Student: What is the target, and where does the binder sit?

Tutor: It is an alpha/beta hydrolase fold-3 domain-containing protein from Dikarya. A 75-residue minibinder lies along its largely hydrophobic N-terminal helix and reaches nearby loops. All structures and binding changes here are computed predictions, not measurements.

Student: The target sequence is: MFSFLAYCYLKTVAVLLRSIIALGGRIAGRPVPRPDEVRHIASRDPWRTIKIHVYHPAKSIKEPRPVLINFHGSGFLLPMHGSDTEFCQTISNNTQYTVLDVPYRLAPENPFPAALNDVEDAIKYALLCSKEFDRTRICLSGFSAGGNLVLAASATLFPPNTFHALIAFYPALDLASDAATKVAPDPKGRVIPIPVARLFNRCYVPPGVDRRDPRISPKYADLERFPHRMLMITAEGDSLALEGEDLARNLGKLPGRHVVSERMAGCNHAWDKRTQAGTPQREARDRAYAMAVDMLNEA

The starting binder is: RRRREVDDDVDLSSPYNILGLLFDDEDGDDFEENLKQIFRVASQITKKKKASGKFDEDSEEIIETLYGSLAILSL

Co-folded model of the target and the binder:
């Protein structure tokens, strides 16, 4: 647990960073989420619900329907729910999948395992809604910290065959290794600064918690527990690329697995959240999202 | 080398671009230098928001929270 003084410091820094980022986003005009429905689902705490965004499939079929449960990037700290609205719309417009875009509690106010518990609760909600959702086609997706959470949940909290597919974008897999030891494939990449990565990890994982726990660092999970179908998207200018690619390669060695891994050239961490038309970065986003659509449309 | 500026070509919609302006691997855990850079970037972003000509209550509250947090960290 955090000491009182450590918590006060981390909370103040978190509020500062969230404020600067919020002001920057208001200047730049971040995309506004446009879900088809807002739904409040139960959490394990009877006094608290989880407010999710629902995107209904344009290619509607009779219930039960396949479902993709998506978790946003955040560094475990940043309130970025809604930032994946373009991805969610791409999936719902081009597949038969309902998309649930799910927030989670943030550090340092809610350190590990709070976010993972919210991920687990959202997955259990989908499993319980068997009239609405096809239990044989429950898929997960996640960006950055959301990618960490879905990989951890799938490999540690549920039976191995629970999920039909998992789609991860530039996930964090190893919070035990110091950020300074990580390098991007492109040395000119605009990586997450080392002090930032250390701050994110310190907020999420209090002192005395073993960071090699596979619920924190999915790198250390039993490979046989991960979903058999996986898309791993990494960014060439991202210091998280190599650990994501290593997981995908190791899973690809196991029999009966369908693992697709793609390193996006000329892209930095979270490049897909804002791109301009006609640029290589937009083309890379569109291709990565098309690969996600293809993964979901395959039987 | 320690000075990174909020230029017109910086995409402020990206939290990672903003974080890259605030922190430098070369400074590492140098709290004083990191704090000085945070003051510079906060000032530049606030100036750009005021120059936008669109002032709103939410932005004012964000600015107050930002500088309140800076004051606390300067102690």
């Amino acid at each position: 647990m955090f000491s009182f003084l450590a918590y006060c410091y981390l909370k103040t820094v978190a509020v500062l960073l969230r404020s600067i980022i919020a002001l920057g986003g208001r200047i730049a005009g971040r995309p506004v989420p446009r879900p088809d429905e807002v739904r409040h689902i139960a959490s394990r705490d009877p006094w608290r619900t989880i407010k999710i965004h629902v995107y209904h499939p344009a290619k509607s079929i009779k219930e039960p329907r396949p479902v993709l449960i998506n978790f946003h990037g955040s560094g475990f700290l940043l309130p970025m729910h809604g930032s994946d609205t373009e991805f969610c719309q791409t999936i719902s417009n081009n597949t038969q999948y309902t998309v649930l875009d799910v927030p989670y509690r943030l550090a340092p106010e809610n350190p590990f395992p709070a976010a993972l518990n919210d991920v687990e609760d959202a997955i259990k909600y989908a499993l319980l809604c068997s009239k609405e959702f096809d239990r044989t086609r429950i898929c997960l997706s996640g960006f950055s910290a959301g990618g960490n959470l879905v990989l951890a949940a799938s490999a540690t909290l549920f039976p191995p065959n629970t999920f039909h597919a998992l789609i991860a974008f530039y996930p964090a897999l190893d919070l035990a290794s110091d950020a300074a030891t990580k390098v991007a494939p492109d040395p000119k990449g605009r990586v997450i600064p080392i002090p930032v990565a250390r701050l994110f990890n310190r907020c999420y994982v209090p002192p005395g918690v073993d960071r090699r726990d596979p619920r924190i660092s999915p790198k250390y999970a039993d490979l046989e527990r991960f979903p058999h179908r996986m898309l791993m998207i990494t960014a060439e200018g991202d210091s998280l690329a190599l650990e994501g690619e290593d997981l995908a390669r190791n899973l690809g060695k196991l029999p009966g697995r369908h693992v697709v891994s793609e390193r996006m050239a000329g892209c930095n961490h979270a490049w897909d959240k804002r791109t301009q038309a006609g640029t290589p970065q937009r083309e890379a986003r569109d291709r990565a999202y098309a690969m996600a659509v293809d993964m979901l449309n395959e039987a | 080398r320690r000075r990174r500026e909020v230029d017109d070509d910086v995409d402020l919609s990206s939290p990672y671009n903003i974080l890259g302006l605030l922190f430098d691997d070369e400074d590492g855990d140098d709290f004083e230098e990191n704090l000085k850079q945070i003051f510079r970037v906060a000032s530049q972003i606030t100036k750009k928001k005021k120059a936008s000509g669109k002032f709103d209550e939410d932005s004012e509250e964000i600015i107050e929270t930002l500088y309140g947090s800076l004051a606390i960290l300067s102690l």

Round one is Gly28Leu, at a binder loop residue that grazes target Pro195. Does the variant bind more tightly than the start?

Tutor: No, far less tightly by prediction, and it cannot be placed reliably. The loop may need glycine's backbone freedom.

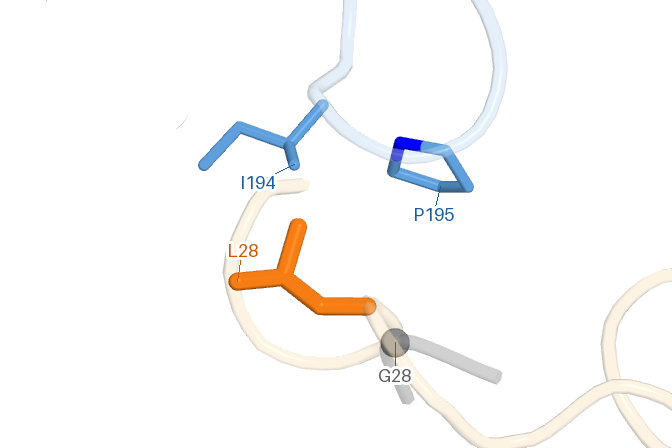
Gly28Leu, with the old residue gray, the new orange, and target Ile194 and Pro195 blue. In every panel, a dashed line is a polar contact in that particular model; the description keeps to bonds found in a majority of the models.

Student: Leu19, in binder helix 1, rests against target Leu17, Ile21 and Val196. Tell me if Leu19Val compromises binding.

Tutor: Yes, predicted binding suffers badly, with no dependable pose. Bridging this hydrophobic patch probably takes a nonpolar side chain with leucine's reach.

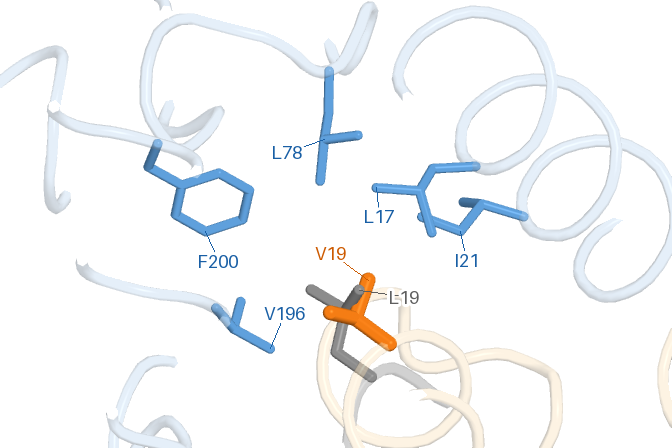
Leu19Val beside target Leu17, Ile21 and Val196.

Student: Rate Asp58Glu, in binder helix 3, where aspartate just brushes target Arg26.

Tutor: Beneficial, most likely, and it is carried forward. Glu58 forms a salt bridge with Arg26, plausibly because the extra methylene brings its charge within range. Binder Lys48 also gains contact with target Ile27.

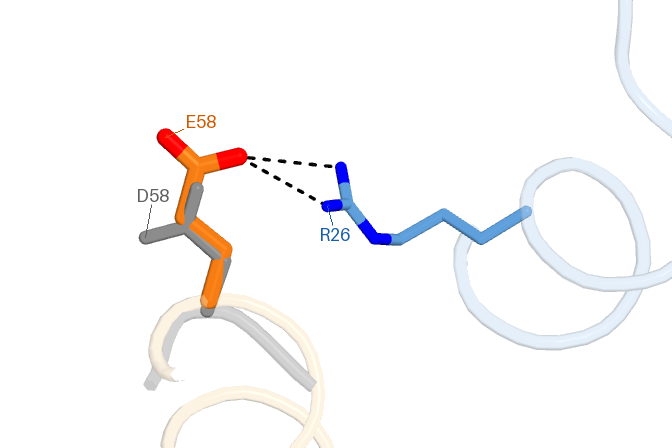
Asp58Glu beside target Arg26.

Student: Binder Tyr16 nestles against target Ile192, His269 and Ala270. Does Tyr16Met bind more tightly than the best design so far?

Tutor: No, it is expected to bind much less tightly, and its placement is uncertain. Flexible methionine may be a poor substitute for a broad, rigid ring in this recess.

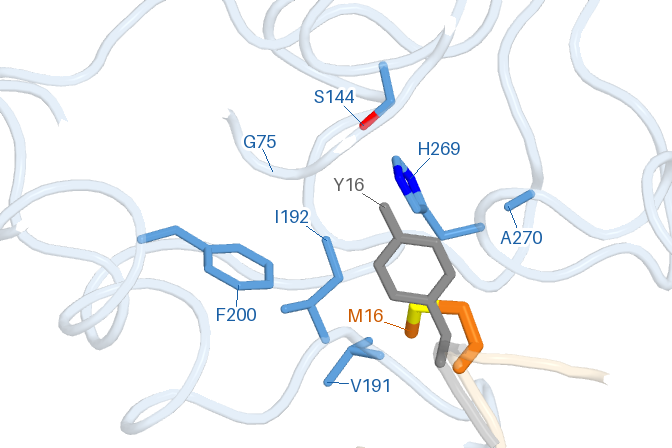
Tyr16Met among target Ile192, His269 and Ala270.

Student: Its neighbor Pro15 touches target Ile21 and Met80. Does Pro15Leu compromise binding?

Tutor: Yes, severely in the prediction, which settles on no clear arrangement. Proline may shape the start of helix 1 while fitting a space too tight for leucine.

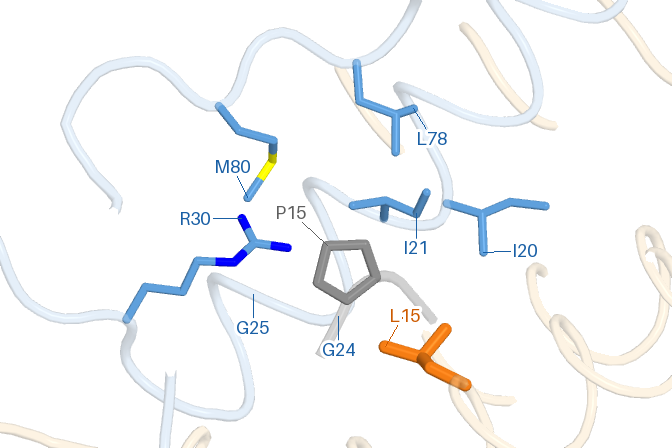
Pro15Leu laid onto the earlier pose, near target Ile21 and Met80.

Student: How does Glu58Lys rate, replacing the binder glutamate paired with target Arg26?

Tutor: Very harmful, most likely. Lysine still touches Arg26, but the salt bridge goes, as does binder Lys48's contact with target Ile27. Two positive charges now meet and presumably repel.

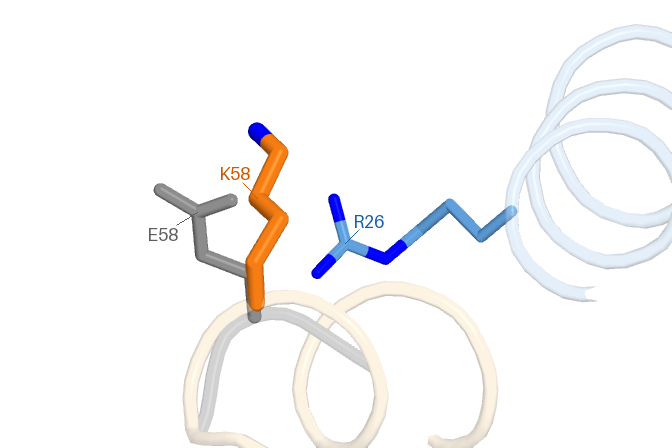
Glu58Lys beside target Arg26.

Student: Binder Ile62, in helix 3, leans on target Ser19. Does Ile62Tyr tighten binding?

Tutor: No, modelled binding is far weaker, without a trustworthy pose. The ring may be too bulky to fit between the helices.

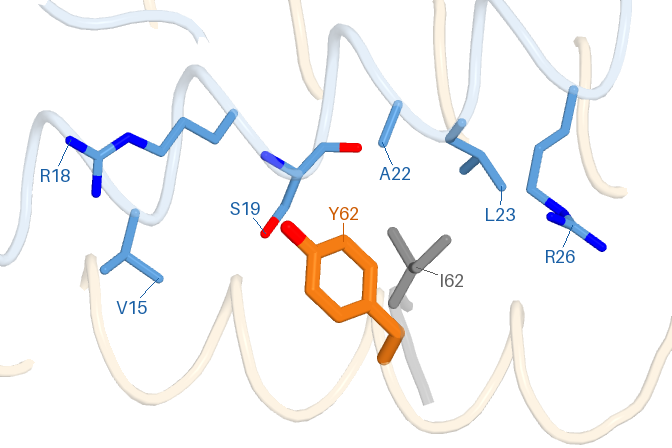
Ile62Tyr laid onto the earlier pose, near target Ser19, Ala22 and Leu23.

Student: Binder Leu12 reaches from a loop to target Gly24 and Ile27. Tell me if Leu12Val weakens binding.

Tutor: Yes, a large loss is predicted. Valine keeps both partners, and binder Ile18 even gains target Ile20, so the contacts don't explain the drop.

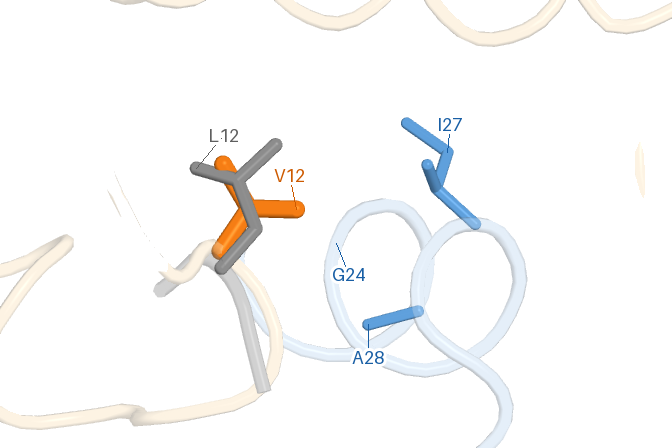
Leu12Val beside target Gly24, Ile27 and Ala28.

Student: Rate Leu19Arg, back at the binder leucine against target Leu17, Ile21 and Val196.

Tutor: Strongly harmful, by prediction. The binder sits differently, with Arg19 near the like charge of target Arg190. As with valine, the hydrophobic patch probably loses a well-fitting partner, and burying a charge there would be costly.

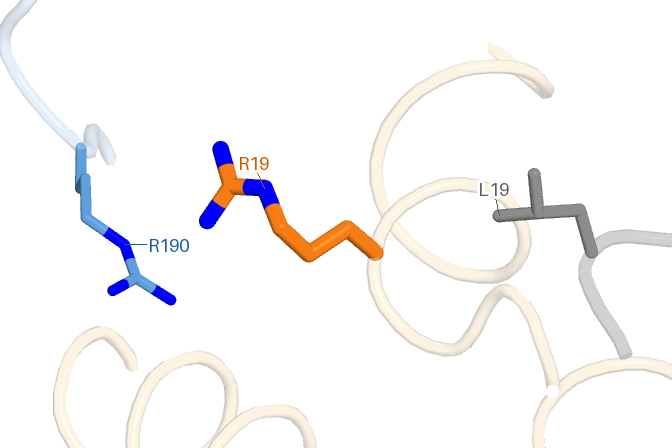
Leu19Arg near target Arg190, with the old binder laid onto the new pose.

Student: Phe31, in binder helix 2, lies against target Tyr9. Does the Phe31Tyr variant bind more tightly?

Tutor: Yes, it is predicted to, and this mutation joins Asp58Glu in the best design so far. Tyr31 only skims Tyr9, so contacts leave the gain unexplained. Perhaps the hydroxyl suits a partly exposed edge.

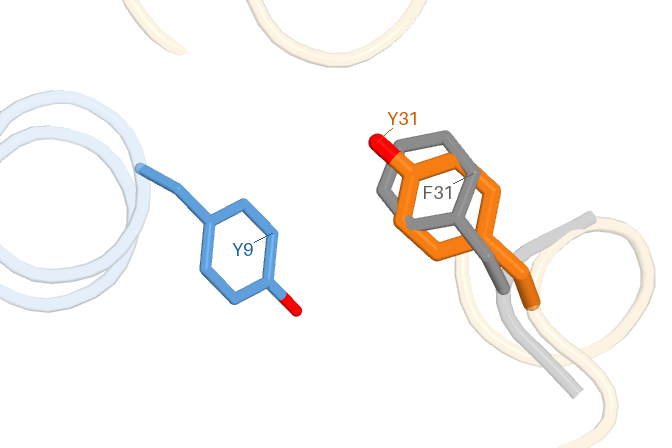
Phe31Tyr beside target Tyr9.

Student: Binder Leu70, in helix 3, meets target Leu16. Does Leu70Phe compromise binding?

Tutor: Yes, computed binding falls sharply. Phenylalanine still meets Leu16, but binder Ser13 loses its hydrogen bond and packing with target Arg274, and binder Lys48 leaves target Ile27. The larger ring may shift the binder enough to disturb distant contacts.

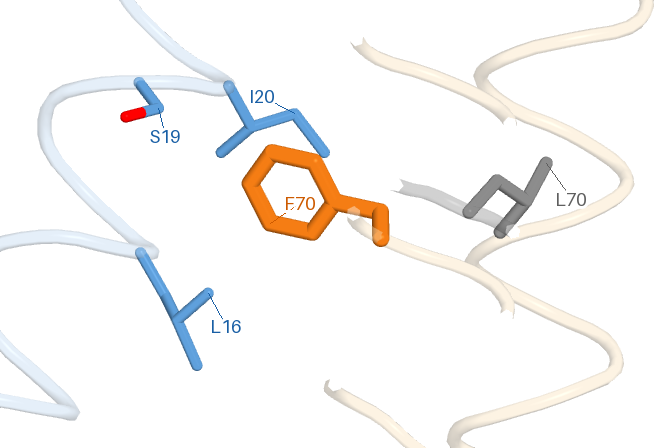
Leu70Phe near target Leu16, Ser19 and Ile20, with the old binder laid onto the new pose.

Student: Binder Ser69 also touches target Leu16. How would you rate Ser69Trp?

Tutor: Very damaging, most likely, and no convincing pose emerges. There is probably too little room against the target helix for so large a side chain.

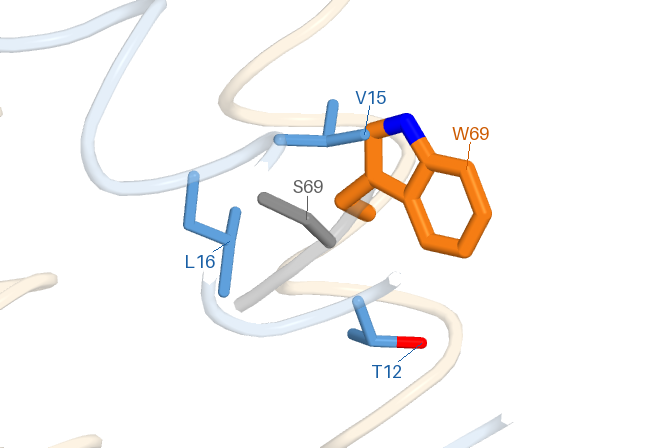
Ser69Trp beside target Thr12, Val15 and Leu16.

Student: Binder Asp11, in a loop, makes a salt bridge with target Arg274. Is binding tighter with Asp11Glu?

Tutor: No, it is predicted to be far weaker, with the placement unresolved. The charge is unchanged, so geometry probably matters: the extra length that seems to help at position 58 may spoil a pairing already within reach.

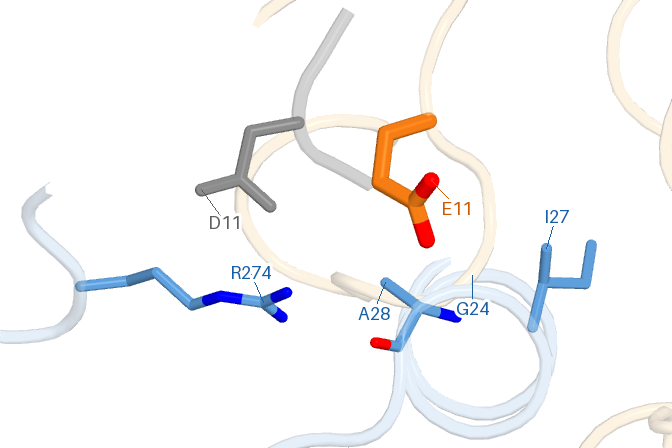
Asp11Glu laid onto the earlier pose, near target Ile27, Ala28 and Arg274.

Student: Leu66, in binder helix 3, contacts target Leu16, Ser19 and Ile20. Tell me if Leu66Ile compromises binding.

Tutor: It doesn't; it strengthens predicted binding and is kept. Ile66 retains those partners and adds target Leu23, while binder Ala42 gains target Ile20. Branching nearer the backbone may fit this helix face more snugly.

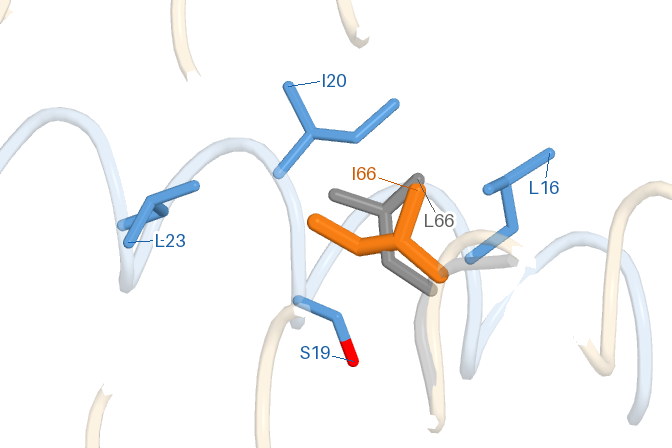
Leu66Ile among target Leu16, Ser19, Ile20 and Leu23.

Student: Binder Ser13 has a backbone hydrogen bond with target Arg30, and both hydrogen-bonds to and rests against target Arg274. Rate Ser13Gln.

Tutor: Highly harmful, most likely, leaving no reliable pose. Glutamine can form hydrogen bonds too, but is perhaps too long to preserve this compact network.

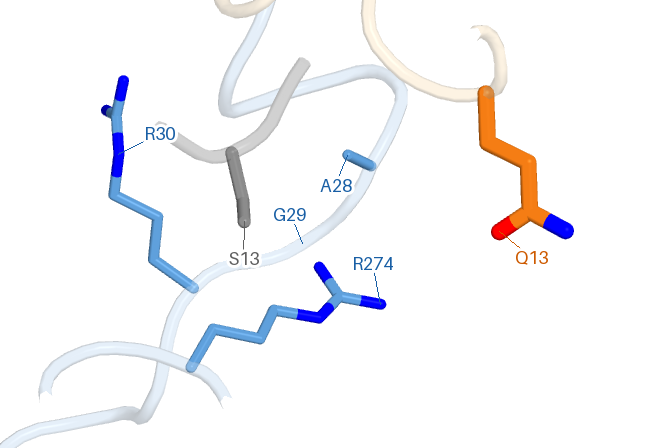
Ser13Gln laid onto the earlier pose, near target Arg30 and Arg274.

Student: Binder Ile62 now touches target Ser19 and Leu23. Does this round's Ile62Val bind more tightly than the best design so far?

Tutor: No, about as tightly in the prediction, so isoleucine stays. Valine keeps Ser19 but loses Leu23. Taken with tyrosine, this suggests the position tolerates trimming much better than added bulk.

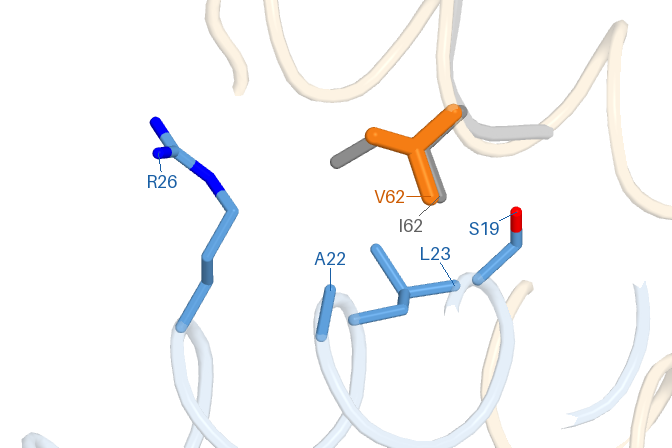
Ile62Val beside target Ser19 and Leu23.

Student: Which design is best overall?

Tutor: The one carrying Phe31Tyr, Asp58Glu and Leu66Ile. It is predicted to bind far better than the start, with a confidently modelled interface: RRRREVDDDVDLSSPYNILGLLFDDEDGDDYEENLKQIFRVASQITKKKKASGKFDEESEEIIETIYGSLAILSL

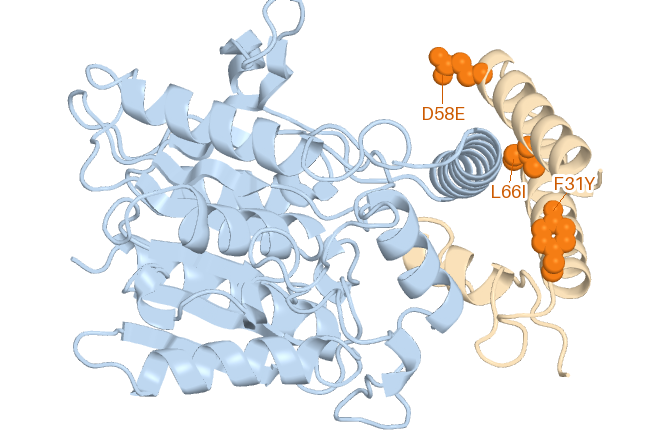
The final complex, target pale blue and binder pale orange, with binder Tyr31, Glu58 and Ile66 as orange spheres.

Student: What does this target want from a binder?

Tutor: The predictions favor closely fitted nonpolar side chains along the target helix: binder Leu12 at target Gly24 and Ile27, binder Pro15 and Leu19 around target Ile21, and binder Ile66 and Leu70 at target Leu16. Binder position 62 accepts isoleucine or valine. Tyrosine is preferred at binder 16, against target His269, and at 31, though the reason there is unclear.

Around that core, they favor polar partners of matching length for the target's arginines: binder Glu58 for Arg26, Asp11 and Ser13 for Arg274, and Ser13 again for Arg30. They disfavor positive charge at binder 19 or 58, large rings at 62, 69 or 70, shortening Leu12 or Leu19, lengthening Asp11 or Ser13, and putting leucine in place of the loop's Gly28.